Mutations in a nanobody against a ChrR-like cupin

The starting design is a nanobody that sits across loops and strands of its target, a bacterial ChrR-like cupin domain-containing protein. All structures and outcomes here are computed, not measured.

Target: MSTNPPAGSVYVDVDAMEWQSTPFPGIRIKILFQEPDGEGFTALFQADPGAKLPLHRHLGVEQSYIIEGSLVDDEGVCTAGNFVWRHPGSVHEAHSPDGLLGIGIFQRPNEFLETDNDDDD

Starting design: QVQLQESGGGLVQPGGSLRLSCAASGFDFSDHYMSWVRQAPGEGREWVSSISGTGRLIYYADSVKGRFTIARDNVKNTLYLLMDSLKSDDTAVYYCARIGKYMYLDSWGQGTQVTVSS

Computed backbone of the complex, before any changes:
């Protein structure tokens, strides 16, 4: 008999996971959960002091809880123990002056934008 | 099926140069950030460089900045790494990798060995 019923709970040993590189200097992730039938996911993210997440659009709601350090954009600062979420369609850059550890919950992956120059004026 | 095939590695003297290539197929190459990652013997994987889909945004690890140049040819679906001023610390297997939607490297090549020996 080769089939078992699926477990109701899935326990993840996060410390045993390897950090995965991102294309952005000083930023690493661990994927904690991926929706089996959609694009939603949850990741633990870690940023070195001064790391920057370049311009991106939130395609769905993004929610972040900051465990250590801070996450900064042009609208404000989310410090350790605090929470921030983003409206779908919003666009920003973000950075972390002192580094951070946080959990991100994404309805959809972000769309990273290549800033067009301002030459079309 | 996503396929990535690296080539161009070899044995070089310190101060030498190499050009790595990565042929990509099975996906829309111009829509994806691409990266080079390396793994030295007995060590974890080290991110080296990334380039955006159009090639306008380029990032380097501090250890290679000024010596390595990443480039892409979206007509030939090929990623490049031009390595100059090679040092013994650059000895590693170099992998071409695709950046997935979830910001991590979701597809890898087989790797190409670069050995810098004095």
């Amino acid at each position: 008999m080769s089939t078992n019923p699926p477990a109701g709970s899935v326990y993840v040993d996060v410390d045993a996971m390897e950090w995965q590189s991102t294309p952005f200097p000083g930023i690493r992730i661990k994927i904690l959960f991926q929706e089996p039938d959609g694009e939603g996911f949850t990741a633990l993210f870690q940023a070195d002091p001064g790391a920057k997440l370049p311009l991106h659009r939130h395609l769905g709601v993004e929610q972040s809880y900051i465990i250590e350090g801070s996450l900064v954009d042009d609208e404000g600062v989310c410090t350790a123990g605090n929470f921030v979420w983003r409206h779908p369609g919003s666009v920003h850059e973000a950075h972390s002056p002192d580094g951070l550890l946080g959990i991100g919950i994404f309805q959809r992956p972000n769309e990273f934008l290549e800033t067009d120059n301002d030459d079309d004026d | 099926q996503v396929q990535l095939q690296e080539s161009g590695g070899g044995l070089v003297q310190p101060g030498g140069s190499l050009r790595l290539s990565c042929a990509a197929s099975g996906f829309d190459f111009s829509d994806h950030y691409m990266s080079w990652v390396r793994q030295a013997p007995g060590e974890g994987r080290e991110w080296v460089s990334s380039i955006s889909g159009t090639g306008r945004l380029i990032y380097y690890a501090d250890s290679v900045k000024g010596r390595f140049t990443i480039a892409r040819d979206n007509v030939k679906n090929t990623l490049y790494l031009l390595m100059d001023s090679l040092k013994s610390d650059d000895t590693a297997v170099y992998y071409c990798a695709r950046i997935g939607k979830y910001m991590y490297l979701d597809s890898w090549g087989q790797g190409t060995q670069v050995t810098v020996s004095s």

Numbering is sequential along each chain, with no antibody scheme. Binder Y33, W47, S50, Y59, I99 and M103 surround the target's P23–F24–P25 loop. CDR2 holds target E114, while CDR3 reaches the strand residues I29, I31, Q34 and F41. Each round mutates the running best, initially this design, and only improvements carry forward.

Problem 1. Binder K101 forms a salt bridge with target E39, and binder Y102 lies against target F41 and P109. What do K101P and Y102G do?

Solution. The variant ranks far worse, with no reliable pose. Adjacent proline and glycine may distort CDR3.

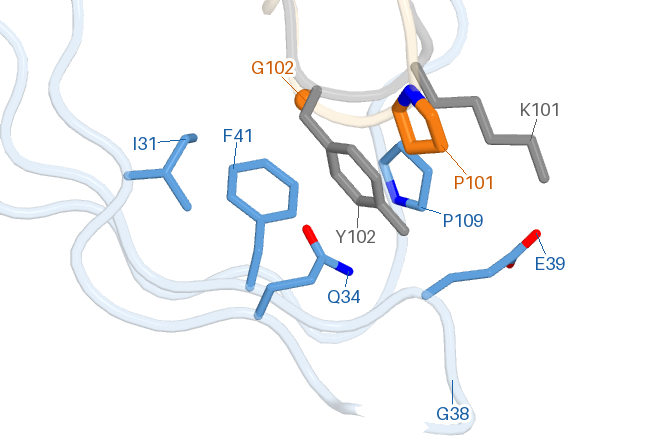
K101P and Y102G near target E39, F41 and P109, with old side chains gray, new ones orange and target residues blue. In every panel, a dashed line is a polar contact in that particular model; the text goes by what most predictions agree on, which may be fewer bonds.

Problem 2. Binder Y59 covers target F24 and P25, while binder Y104 meets target Q20, I29, I31 and Q34. How do Y59W and Y104M fare?

Solution. Binding is far less likely by the model, which cannot place the nanobody confidently. Tryptophan may be too bulky, though either mutation could be responsible.

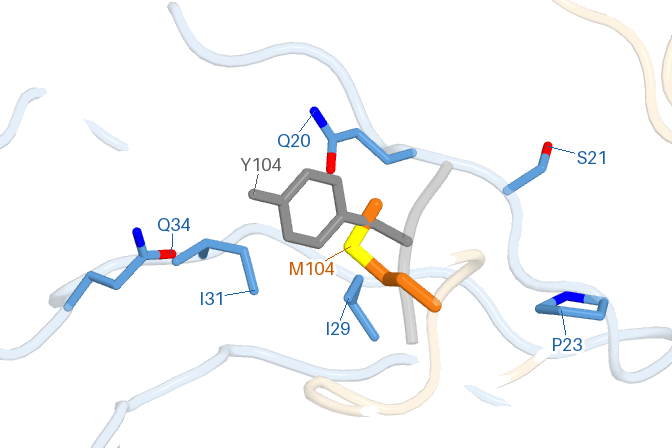
Y104M near target Q20, I29 and I31.

Problem 3. Binder L57 rests on target E114, and binder L105 grazes target S21. What follows from L57N and L105I?

Solution. This is expected to be a much stronger binder and becomes the running best. N57 hydrogen-bonds to the backbone and side chain of target T115, while I105 stays peripheral. An amide probably suits this polar loop better than leucine, although neither mutation is tested alone.

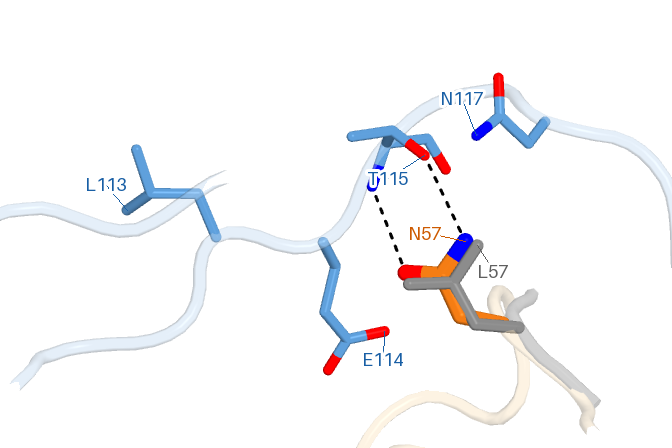
L57N near target E114 and T115.

Problem 4. Binder Y33 contacts target P23, F24 and F112, and binder S50 hydrogen-bonds to the P23 backbone. What about Y33I with S50Y?

Solution. The pair ranks far worse and yields no dependable pose. Removing one ring may leave a gap, while adding another may crowd target P23.

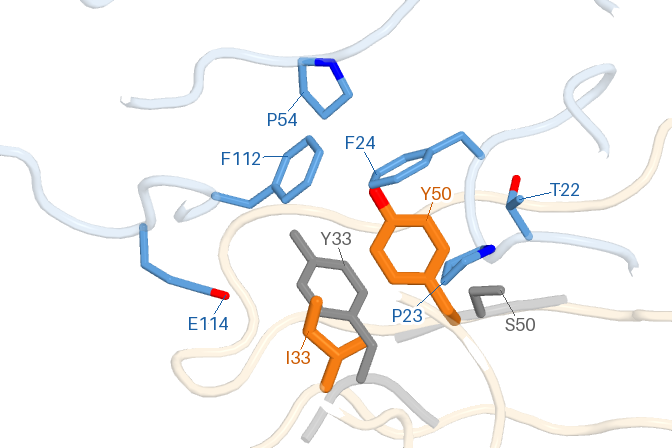
Y33I and S50Y around target P23 and F24.

Problem 5. The backbone of binder G53 hydrogen-bonds to target E114, and binder I105 brushes target Q20 and S21. What do G53H and I105S change?

Solution. The ranking is about the same. H53 also bonds to target E114, apparently replacing the lost interaction, and S105 makes little contact.

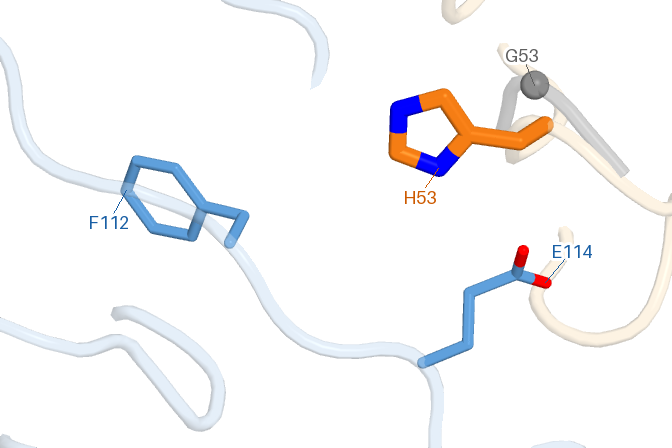
G53H near target F112 and E114.

Problem 6. Binder S50 and S52 hydrogen-bond to target P23 and E114, respectively. How do S50T and S52Y compare?

Solution. A much weaker binder is expected, and its placement is uncertain. These serines may occupy spaces too tight for larger side chains.

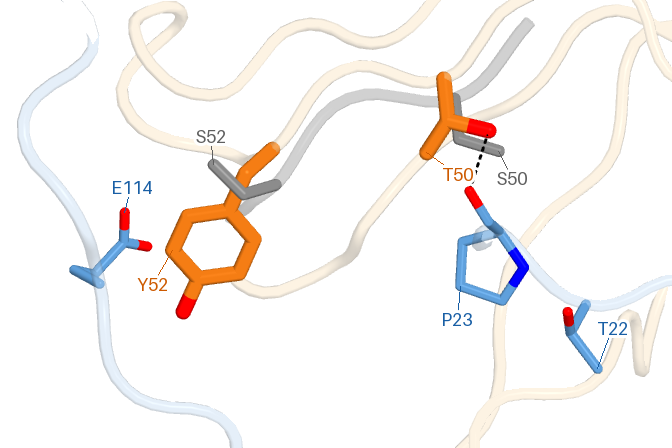
S50T and S52Y near target P23 and E114.

Problem 7. Binder Y33 meets target P23, F24 and F112, and binder Y104 meets target Q20, I29 and I31. What happens when Y33F and Y104F remove both hydroxyls?

Solution. The design ranks worse. F104 keeps its contacts, but F33 loses target F112, and binder Y102 stops packing against target Q34. The hydroxyls may help position the rings, but their contributions are not separated here.

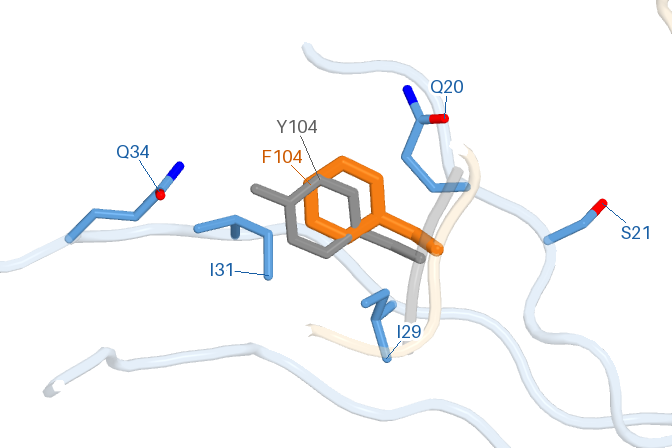
Y104F near target Q20, I29 and I31.

Problem 8. Binder S35 skims target P23, and binder N57 bonds to target T115. Where do S35L and N57H rank?

Solution. They come out roughly level with the running best. L35 presses against target P23, and H57 trades the T115 bonds for packing on target E114, whose backbone now bonds to binder R56. Gains and losses may cancel.

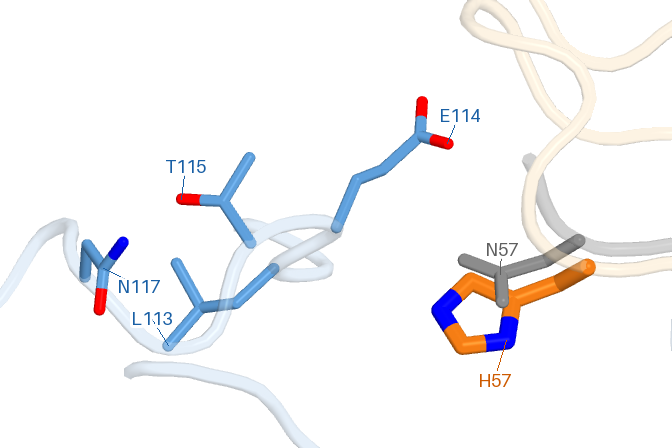
N57H near target E114 and T115.

Problem 9. Binder I58 leans on target D119, and binder I105 lightly touches target Q20 and S21. What do I58N and I105L do?

Solution. Predicted binding hardly changes. N58 only grazes target D118 and D119, while L105 settles against target S21. Both positions seem tolerant.

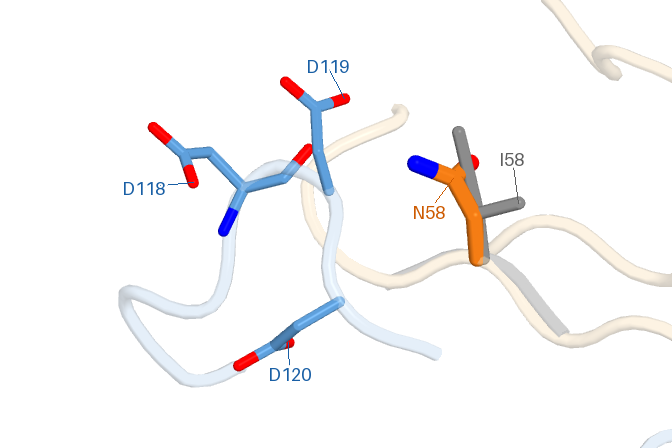
I58N near target D118 and D119.

Problem 10. Binder Y33 and I99 both contact target P23, with Y33 also reaching target F24 and F112. How do Y33N and I99V fare?

Solution. The model finds binding far less likely and offers no trustworthy pose. Smaller side chains probably leave this hydrophobic patch poorly covered.

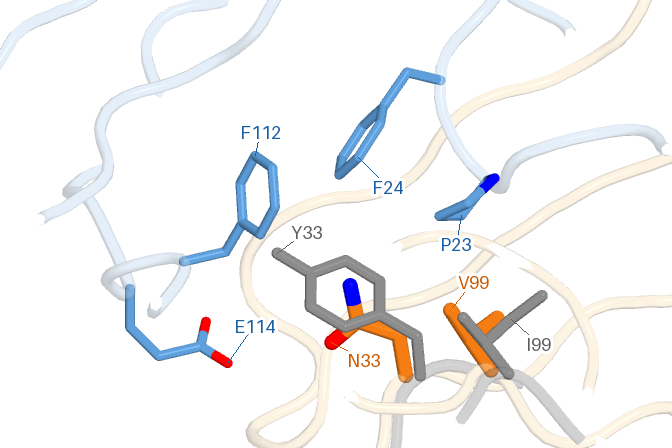
Y33N and I99V near target P23, F24 and F112.

Problem 11. Binder G55 scarcely reaches target E114, while binder Y59 covers target F24 and P25. What follows from G55A and Y59R?

Solution. The result ranks far worse, without a convincing pose. Arginine may replace the ring poorly, and alanine may strain a turn suited to glycine.

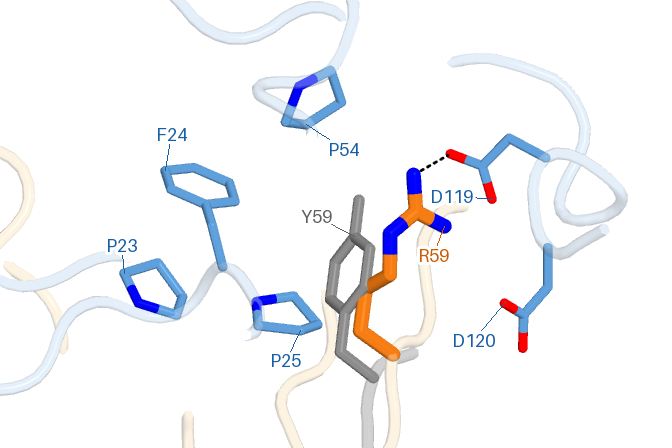
Y59R near target F24 and P25.

Problem 12. Binder Y33 sits on target P23, F24 and F112, and binder G53 bonds to target E114. What about Y33F with G53L?

Solution. Expected binding is similar. F33 keeps the same partners, while L53 only brushes target E114. The ring at binder position 33 appears to matter more than its hydroxyl.

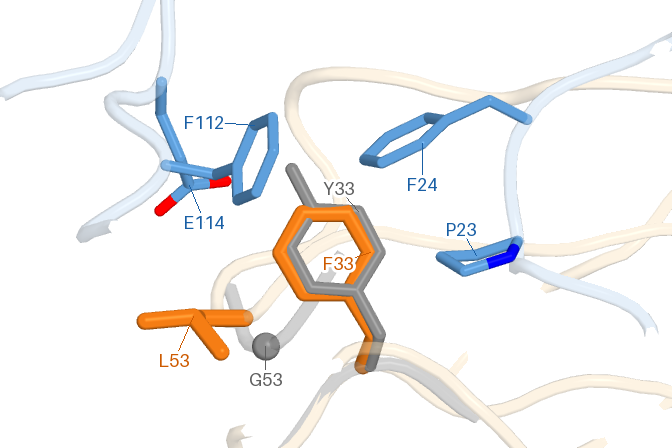
Y33F and G53L near target F24, F112 and E114.

Problem 13. Binder T54 bonds to target E114, and binder Y102 contacts target Q34, E39, F41 and P109. How do T54S and Y102Q compare?

Solution. They rank about the same. S54 preserves the E114 bonds, and Q102 bonds to target Q34 and the G38 backbone while touching F41. A ring seems dispensable at binder position 102.

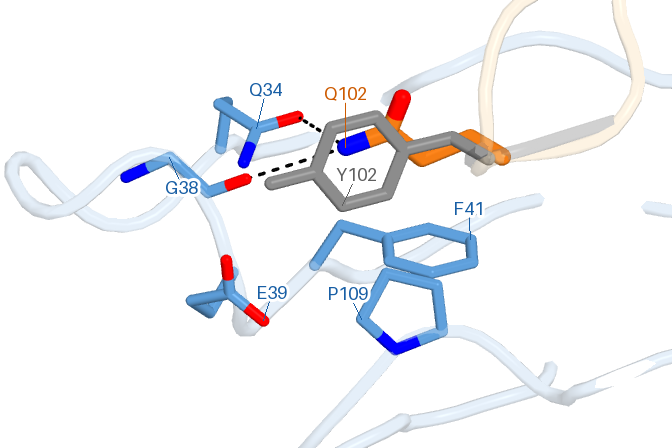
Y102Q near target Q34, G38 and F41.

Problem 14. Binder G55 grazes target E114, while binder Y102 bonds to target Q34 and covers F41. What do G55Y and Y102H do?

Solution. A weaker binder is expected. H102 retains most contacts, but Y55 finds no steady partner, and binder S52, T54 and N57 lose interactions with target E114 and T115. Replacing the glycine may disturb CDR2.

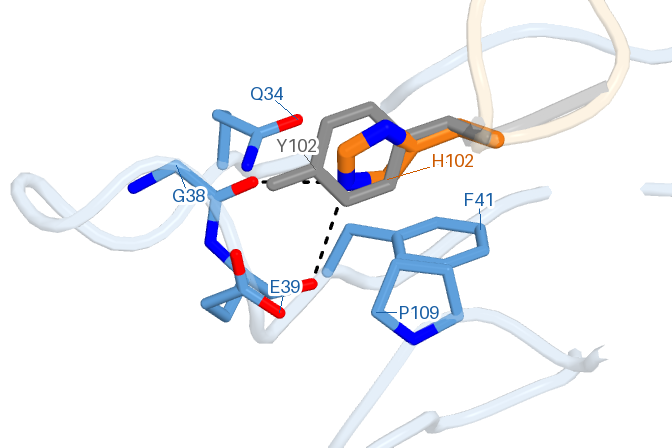
Y102H near target Q34, F41 and P109.

Problem 15. With binder G55 at the edge of target E114 and binder Y59 on target F24 and P25, where do G55R and Y59F rank?

Solution. They rank far worse. F59 keeps its packing and R55 merely skims target D121, but binder N57 loses its bonds to target T115, and binder W47 leaves target S21. A shifted CDR2 or the missing hydroxyl could explain this.

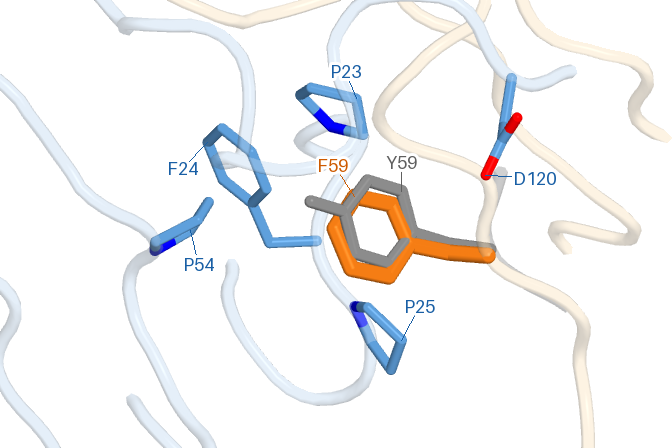
Y59F near target F24 and P25.

Problem 16. Binder G53 bonds to target E114, and binder Y102 contacts target Q34, E39, F41 and P109. How do G53P and Y102N fare?

Solution. The variant ranks better and becomes the running best. N102 bonds to target Q34 and fits against I31 and F41, while P53 hardly touches target E114. Binder M103 gains target T22, though binder K101 loses its salt bridge. Proline may stiffen CDR2, or the smaller asparagine may let CDR3 settle closer.

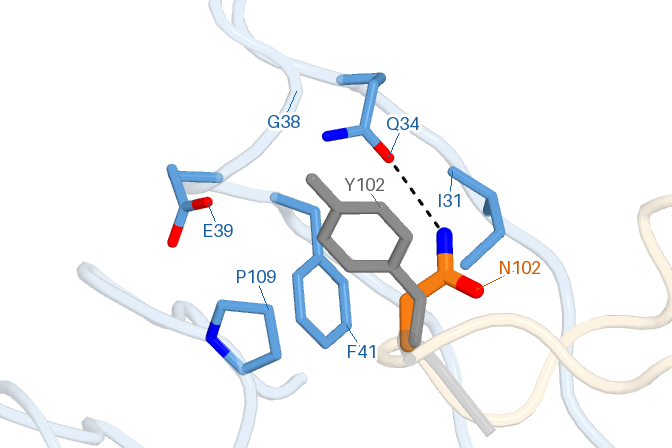
Y102N near target I31, Q34 and F41.

Problem 17. Binder Y59 spans target F24 and P25, and binder I105 brushes target Q20 and S21. What follows from Y59V and I105V?

Solution. By the model, binding is far less likely. V59 reaches only target P25, V105 stays marginal, and binder Y33, W47 and S50 each lose contact in part. Valine is probably too short to support target F24.

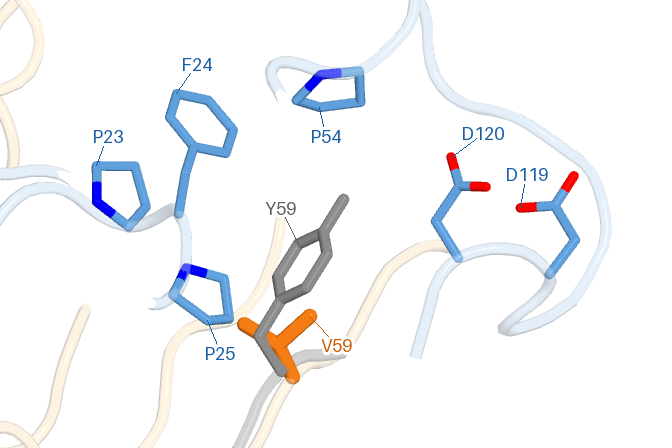
Y59V near target F24 and P25.

Problem 18. Binder R56 forms a salt bridge with target D116, and binder Y104 lies on target Q20, I29 and I31. What do R56H and Y104T change?

Solution. The ranking holds about steady. H56 makes only glancing contacts, while T104 keeps the tyrosine's partners. Neither the salt bridge nor this ring appears essential.

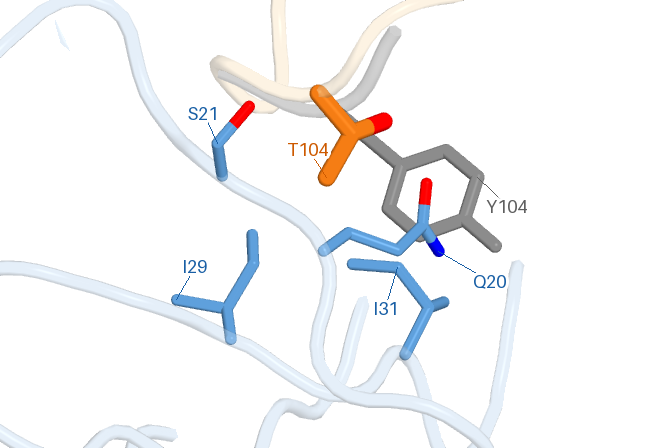
Y104T near target Q20, I29 and I31.

Problem 19. Binder Y33 covers target P23, F24 and F112, and binder S52 bonds to target E114. What about Y33T with S52F?

Solution. This is expected to be a much weaker binder. T33 retains only target P23, and F52 takes over target F24 and F112 but cannot hydrogen-bond to E114 as serine does. The relocated ring apparently fails to compensate.

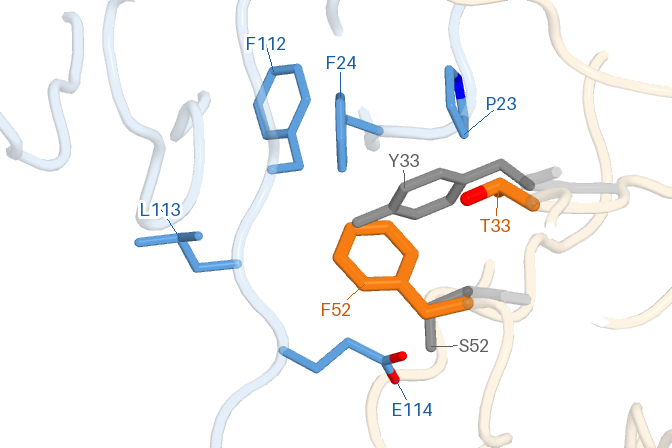
Y33T and S52F near target F24, F112 and E114.

The best design overall comes from round 16. It carries G53P, L57N, Y102N and L105I, ranks far better than the start, and has a confidently predicted interface.

Final design: QVQLQESGGGLVQPGGSLRLSCAASGFDFSDHYMSWVRQAPGEGREWVSSISPTGRNIYYADSVKGRFTIARDNVKNTLYLLMDSLKSDDTAVYYCARIGKNMYIDSWGQGTQVTVSS

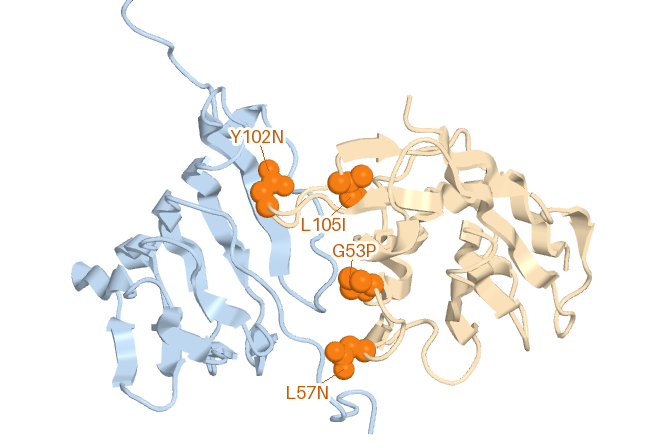
The final complex, with the target pale blue, the binder pale orange and side chains that differ from the start as orange spheres.

The predictions favor a binder that encloses target P23, F24, P25 and F112, using an aromatic ring at binder position 33 and tyrosine at 59, supported by W47, I99 and M103. They favor small hydroxyl side chains at binder positions 50, 52 and 54 for bonding to the target's P23 backbone and E114. Asparagine suits binder position 57, beside target T115, and also 102, beside target Q34, when accompanied by binder P53. Binder positions 53, 56, 58, 104 and 105 allow some variety.

Because mutations come in pairs, individual blame is uncertain. Still, the predictions argue against removing the binder's ring at 33, replacing Y59 or G55, enlarging S50 or S52, or putting proline and glycine at 101 and 102.